# Mutating a minibinder against an HI0074 family protein

The target was a bacterial nucleotidyltransferase substrate binding protein of the HI0074 family.

Target sequence: MLDLRSLKKALEALKIAFEIYDQNLLPDHSPEKIVLRDGVIQRFEFTFELSWKTLKRYLEEYGLEKVDSLNNRDLFRIGFEQGLLDDPEVWFHYLKMRNQSSHVYDDAKATIVFASARNFQQDAQYLIERLEAKIQ

Starting binder sequence: DDDDDDDYEAAREEQRRQFAKRMETVEKAMEFLEENPDDLSEEEAEFIRFSIRYAILRYAAYRASQQ

Structure prediction before any mutation:
Amino acid sequence: MLDLRSLKKALEALKIAFEIYDQNLLPDHSPEKIVLRDGVIQRFEFTFELSWKTLKRYLEEYGLEKVDSLNNRDLFRIGFEQGLLDDPEVWFHYLKMRNQSSHVYDDAKATIVFASARNFQQDAQYLIERLEAKIQ
Amino acid sequence: DDDDDDDYEAAREEQRRQFAKRMETVEKAMEFLEENPDDLSEEEAEFIRFSIRYAILRYAAYRASQQ
Repeated sequence: MLDLRSLKKALEALKIAFEIYDQNLLPDHSPEKIVLRDGVIQRFEFTFELSWKTLKRYLEEYGLEKVDSLNNRDLFRIGFEQGLLDDPEVWFHYLKMRNQSSHVYDDAKATIVFASARNFQQDAQYLIERLEAKIQ
Repeated sequence: DDDDDDDYEAAREEQRRQFAKRMETVEKAMEFLEENPDDLSEEEAEFIRFSIRYAILRYAAYRASQQ
């Protein structure tokens, strides 16, 4: 049975992380702000991982024959075809950002991942809403 | 072959420098929390502590990959 609670909690934690970051008035180069950015990136990593795993679990449960052999790119294409994702190219971009997030000690890379994580919130929310519609 | 080795070593040295800088940043953030306990909301302080733990875990993973 598909359970969306963990994904919803992860997305809520990511939203809260952005609120904390945005309300902090220290300069972007300050140690505290940089560490907050790292925390936001972790919330993105976790929420993205749960998003694609939840999508995969949905596709397994609702009758697709060969989901276990799918790579993430195929998974996102099928998710789009099933009306669960709005744009597979954006999800390919988030996958790239997730892969780069293991190197966010590089400030330039962290800045790019952080910006993508901000946009990810709306796409993760869309996925949750589509999955809720399908399982009700 | 020789070009691949040079590129690899340059990337590793830059990675080491960036990690060292990030760990200095983490240390300064920890000092901020210890010296300014009332400057932050409880929620903000807890998230900074979480973020510090996350940075330390990535450094530990990095160190393990060097062995």

All structures were modelled, and the effects on binding were computed from those models rather than measured.

## Variant 1: T25Y and F47Q

T25Y with F47Q was predicted to be very damaging relative to the starting design, the first parent. There, T25 in binder helix 1 touched target P31 and I34, while F47 in helix 2 nestled among target A17, I20, L36, G39, V40 and R43. The variant could not be placed reliably. Polar glutamine probably suited that largely hydrophobic pocket poorly, though T25Y may have contributed.

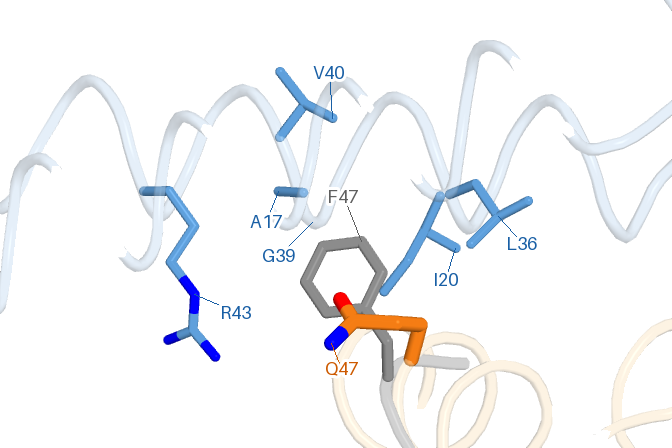
F47Q overlaid on the parent pose, with the old side chain gray, the new one orange, and target residues including I20, L36 and V40 blue. Dashes in these pictures mark polar contacts in a single prediction; the description keeps to bonds found in a majority of the models.

## Variant 2: F47Y and I48L

Predicted binding was essentially unchanged by F47Y and I48L, and the parent was kept. Binder Y47 stayed in the pocket, hydrogen bonding to the backbone of target G39 and V40. Its neighbor L48 reached target E32 and V35 as well as L36, while binder S51 lost its hydrogen bond to the V35 backbone.

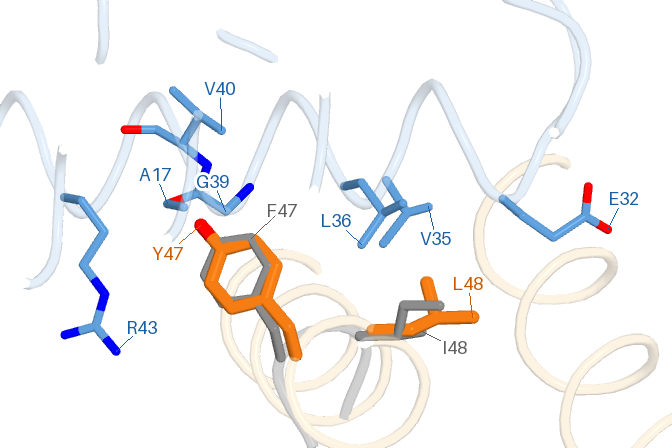
F47Y and I48L with target E32, V35, L36, G39 and V40.

## Variant 3: K28G and R58F

The calculation strongly disfavored K28G with R58F. Parent K28 lay against target P31, and R58, in helix 2, formed a salt bridge with target E45 and hydrogen bonds to the S101 and S102 backbone. No dependable complex emerged. Phenylalanine may have mismatched this polar site, and glycine may have destabilized helix 1.

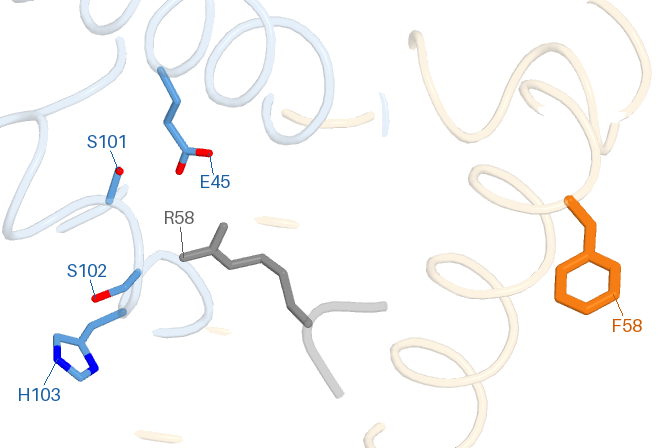
R58F overlaid on the parent pose beside target E45, S101 and S102.

## Variant 4: F47V and R58L

With F47V and R58L, predicted binding was much weaker, and the binder's position became uncertain. Valine was probably too small for the pocket between target I20 and L36, while leucine offered no charge to complement target E45.

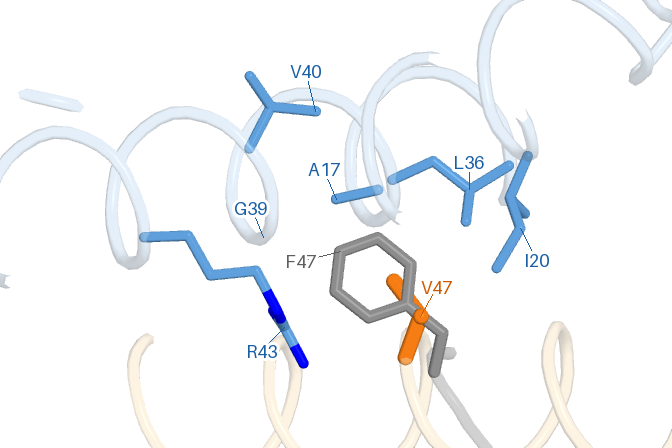
F47V with target A17, I20, L36 and V40.

## Variant 5: Q15M and R22I

Q15M and R22I together were expected to hurt severely. In the parent's helix 1, Q15 hydrogen bonded to target Y105, and R22 paired with target D38 and bonded to the V104 and Y105 backbone. The variant gave no trustworthy model, plausibly because hydrophobic replacements could not sustain this polar network.

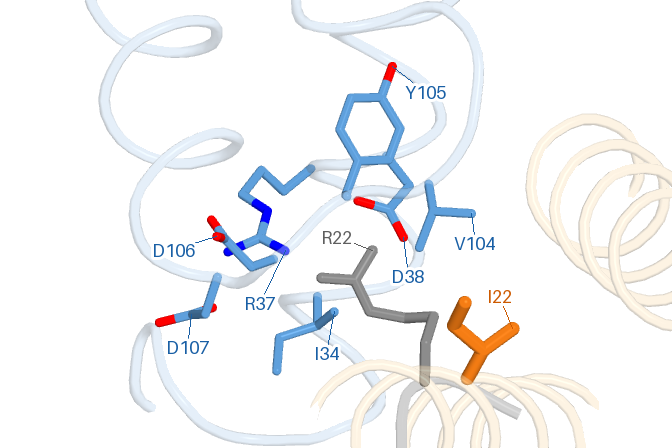
R22I with target D38, V104 and Y105.

## Variant 6: F32Y and R58M

F32Y plus R58M greatly reduced predicted binding and left the binding mode unresolved. Binder F32, in helix 1, had rested against target E32. Tyrosine added only a hydroxyl there, so removing the positive charge near target E45 seemed the likelier cause.

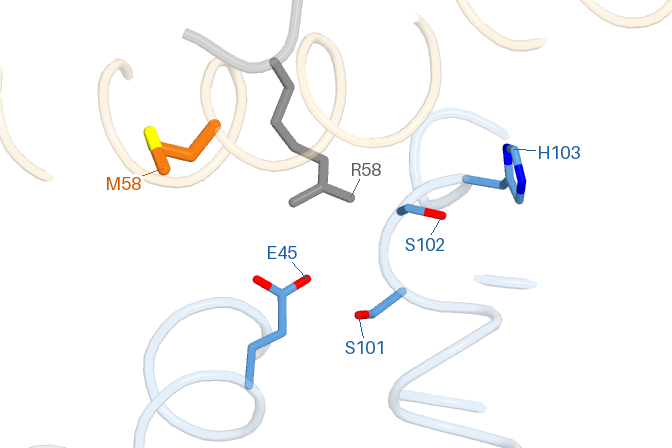
R58M superimposed on the parent pose near target E45, S101 and S102.

## Variant 7: F19A and F47Y

Combining F19A with F47Y was predicted to be highly damaging, and no reliable arrangement was found. Parent F19 leaned from helix 1 onto target Y105. Since F47Y had been tolerated alongside I48L, suspicion fell on losing this aromatic contact.

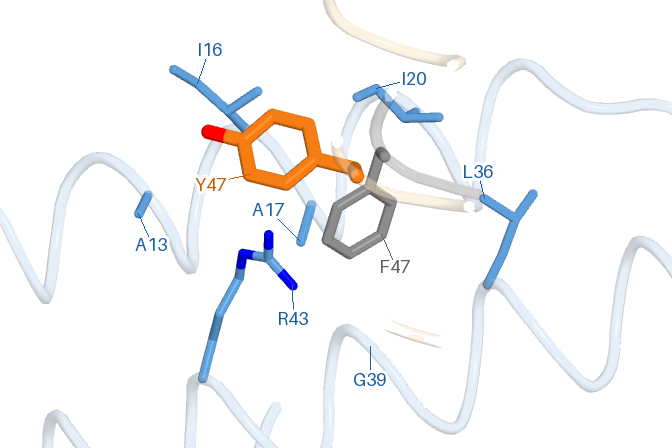
F47Y with target I16, A17, I20 and L36.

## Variant 8: Y54M and R58I

Y54M with R58I was heavily disfavored by the calculation. Parent Y54, one turn from R58, touched target Q42 and hydrogen bonded to E45. The variant's placement was ambiguous, perhaps because that target glutamate had lost both polar partners at once.

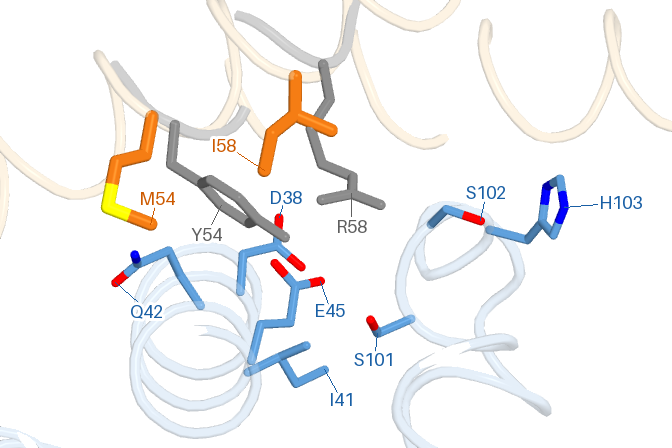
Y54M and R58I overlaid on the parent pose near target Q42, E45 and S102.

## Variant 9: F32L and E44D

Predicted binding fell sharply with F32L and E44D. Parent F32 contacted target E32, while E44, in helix 2, touched target I20 and hydrogen bonded to N24. One mutation removed a ring and the other shortened an acid, but without a credible complex the size of the loss went unexplained.

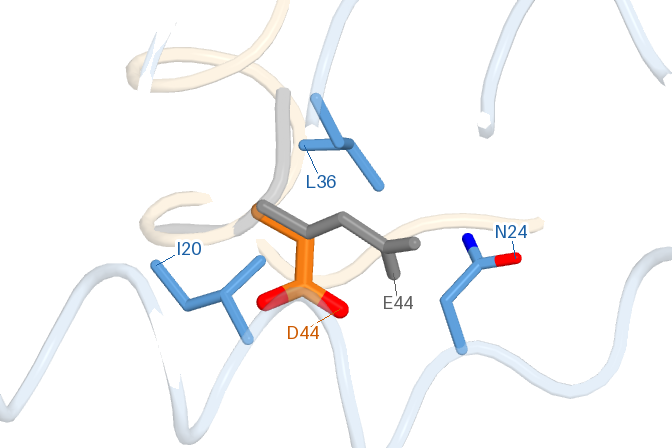
E44D with target I20, N24 and L36.

## Variant 10: K28E and F47W

K28E and F47W were expected to hurt badly, and the model settled on no clear interface. Tryptophan may have overfilled the pocket floored by target G39, although the charge reversal beside target P31 could also have mattered.

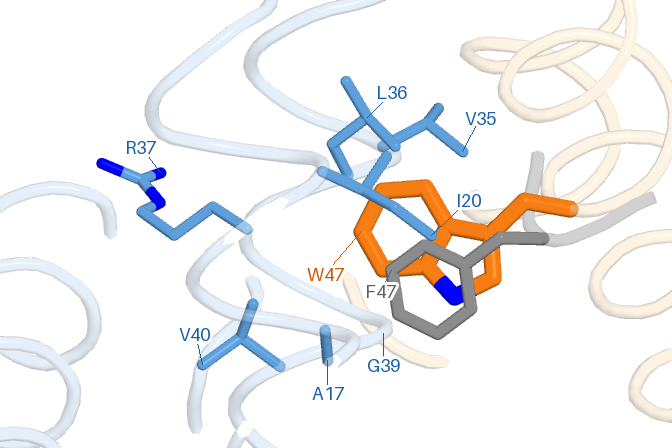
F47W superimposed on the parent pose among target I20, L36, G39 and V40.

## Variant 11: F32Y and I48L

F32Y with I48L made predicted binding much stronger, and this variant became the parent. Binder Y32 added target L26 to its E32 contact, and L48 extended from target L36 to E32 and V35. Binder A29 also reached target E32 and binder R58 reached Y105, while hydrogen bonds to the target backbone at V35 and S102 disappeared.

Broader packing around target E32 plausibly drove the gain. Both mutations had appeared with other partners without a predicted benefit, so neither could be credited alone.

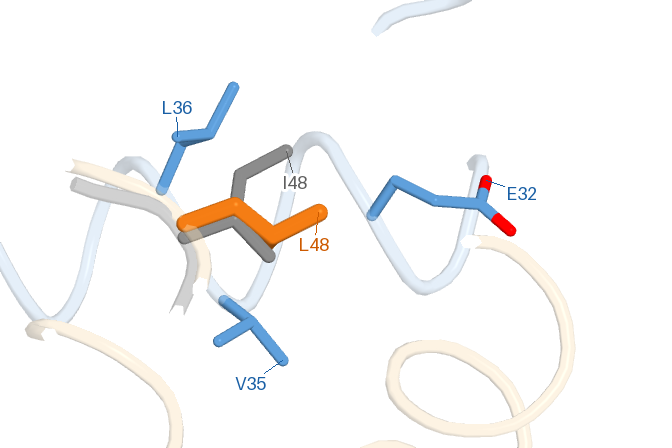
I48L with target E32, V35 and L36.

## Variant 12: L40D and L48R

Against the new parent, L40D with L48R was predicted to be very damaging. Binder L40, in the loop, had grazed target N24 and L26, and L48 had covered target V35 and L36. No convincing complex formed in the model, probably because charges suited these nonpolar contacts poorly.

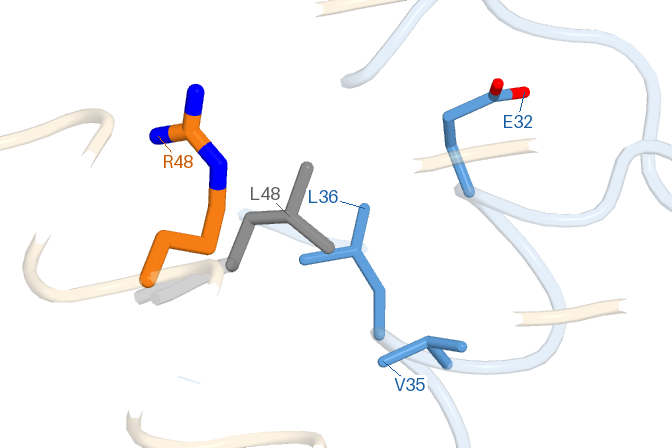
L48R overlaid on the parent pose against target E32, V35 and L36.

## Variant 13: M23L and I52F

M23L and I52F gave far weaker predicted binding and an ill-defined interface. Parent M23, in helix 1, had no consistent target contact, and I52, in helix 2, only brushed target V35. These contacts did not explain the loss; disturbed packing between the binder's helices was one possibility.

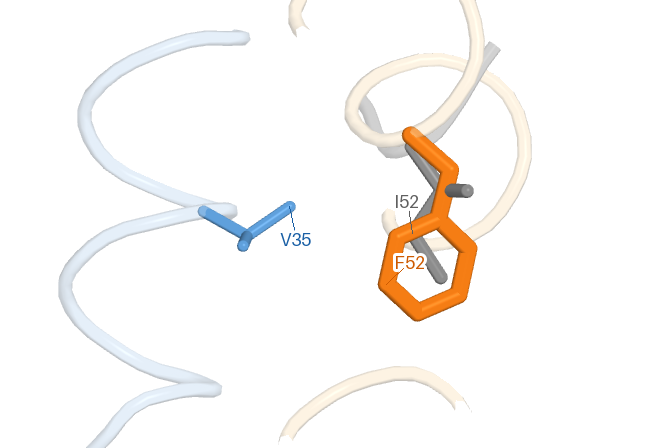
I52F with target V35.

## Variant 14: F50G and R58L

The calculation strongly disfavored F50G with R58L. Binder F50 had lain across target Q42 and R43, whereas glycine scarcely reached Q42. Binder L58 merely skimmed target V104, giving up arginine's contacts with E45, S101 and Y105. Helix 2 thus apparently lost support at two sites.

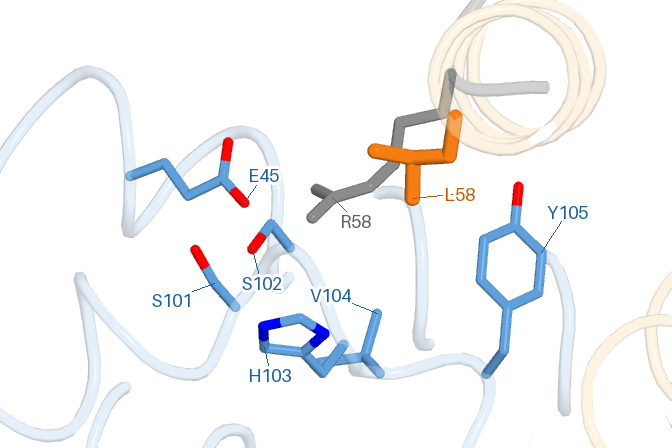
R58L with target E45, S101, V104 and Y105.

## Variant 15: F19W and E44A

F19W with E44A was predicted to be advantageous, and both were carried forward. Binder W19 kept the contact with target Y105, while A44 lost the bond to target N24 and only grazed I20 and L36. Binder Q15 hydrogen bonded to Y105 again and L40 settled against target L26, although binder R22 and R58 lost packing with target I34 and Y105, respectively. The larger ring may have supported Y105 better, but its effect was not isolated.

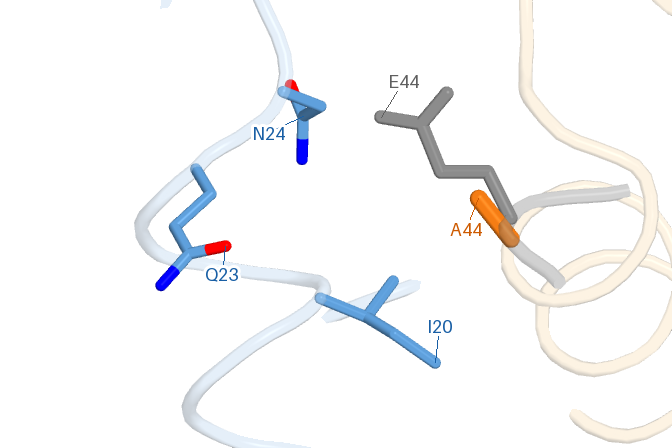
E44A with target I20, Q23 and N24.

## Variant 16: Y32H and Y54H

Y32H and Y54H were predicted to be tolerated, without enough change to replace the parent. Binder H32 lost target L26 and hardly reached E32. Binder H54 kept target Q42 but lost D38 and the hydrogen bond to E45. New contacts elsewhere, with target I16, P31 and I34, may have compensated.

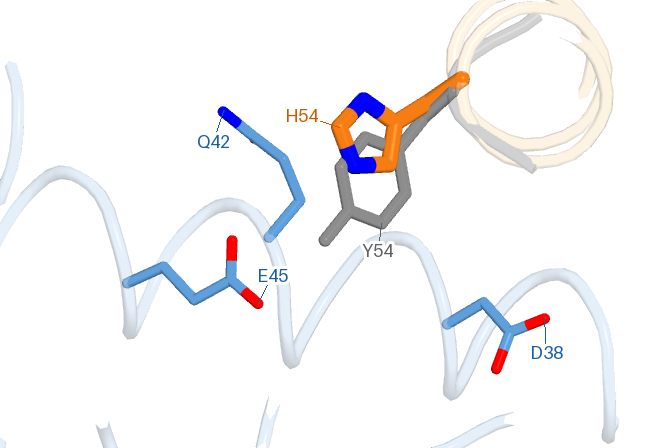
Y54H with target D38, Q42 and E45.

## Variant 17: T25M and S51K

Predicted binding was greatly reduced by T25M and S51K, and the binder could not be positioned with confidence. Parent T25 sat against target P31 and I34, and S51, in helix 2, against target V35. Lysine probably needed more room than the serine site offered, though methionine could have shared the blame.

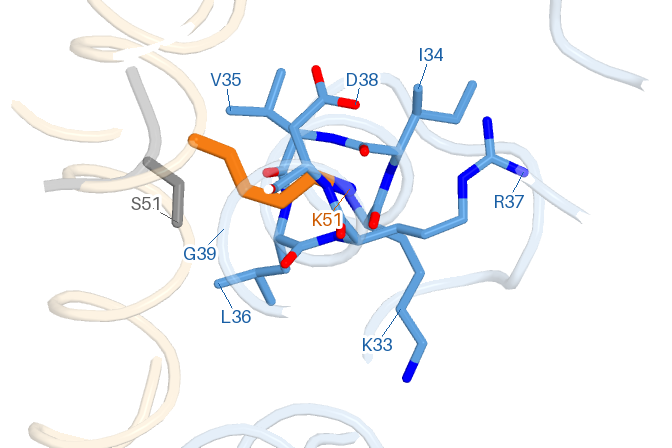
S51K overlaid on the parent pose near target V35, D38 and G39.

## Variant 18: E43F and S51H

E43F with S51H was expected to hurt considerably. Binder F43, in helix 2, added target I16 to its I20 contact, and H51 traded target V35 for G39 and hydrogen bonds to Q42 and R43. However, binder A29, F47 and F50 lost target V35, V40 and Q42, respectively. The added bulk may have wedged the surfaces apart despite the new bonds.

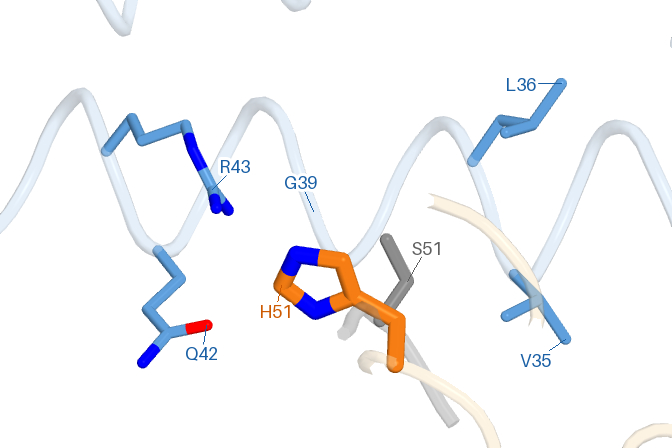
S51H with target V35, G39, Q42 and R43.

## Variant 19: R22K and R58K

R22K and R58K left predicted binding about the same, so the parent was retained. Binder K22 preserved the salt bridge to target D38 and the bond to the V104 backbone. Binder K58 touched target V104 but lost arginine's bonds to E45, S101 and S102. Those particular bonds therefore seemed dispensable, although positive charge may still have mattered.

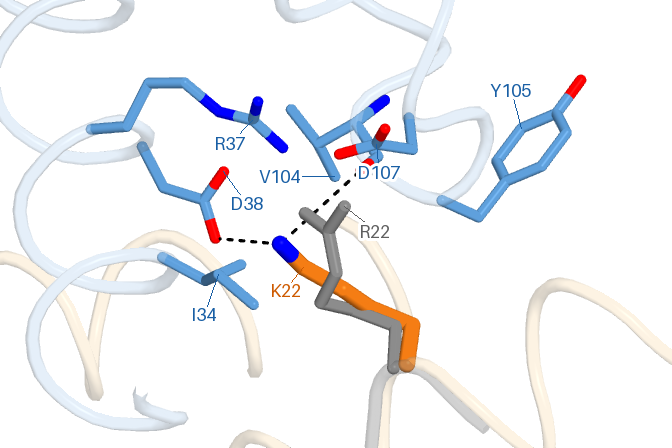
R22K with target D38, V104 and Y105.

## The final design

The best design was variant 15, carrying F19W, F32Y, E44A and I48L. Its interface was modelled with confidence, and its predicted binding was much stronger than that of the starting design.

Final binder sequence: DDDDDDDYEAAREEQRRQWAKRMETVEKAMEYLEENPDDLSEEAAEFLRFSIRYAILRYAAYRASQQ

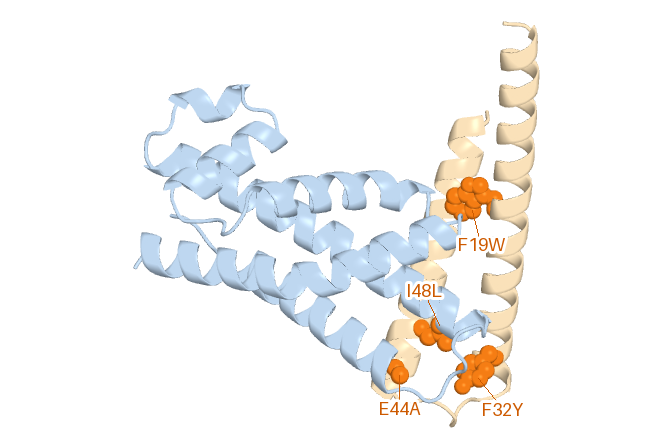
The final complex, with the target pale blue, the binder pale orange and the mutated side chains as orange spheres.

## What this target wants from a binder

Because mutations came in pairs, preferences at single positions remained inferences. The predictions favored phenylalanine at binder position 47, in the pocket around target I20 and L36, and tolerated tyrosine there. The largest gain came from binder Y32 with L48, together covering target L26, E32, V35 and L36. An aromatic ring at 19 suited target Y105, with tryptophan favored alongside alanine at 44.

Among polar positions, the predictions favored arginine or lysine at binder 22, opposite target D38, and at 58, near target E45 and residues 101 to 105. Histidines at binder 32 and 54 were tolerated together, and position 51 appeared best left small.

The calculation disfavored every variant with a hydrophobic residue at binder 22 or 58, with glutamine, valine or tryptophan at 47, or with a bulky residue at 51. It also disfavored those that removed the ring at 19, 32 or 50, or put charges at 40 and 48. Overall, close packing seemed to count for more than individual hydrogen bonds, since both predicted improvements came despite the loss of such bonds.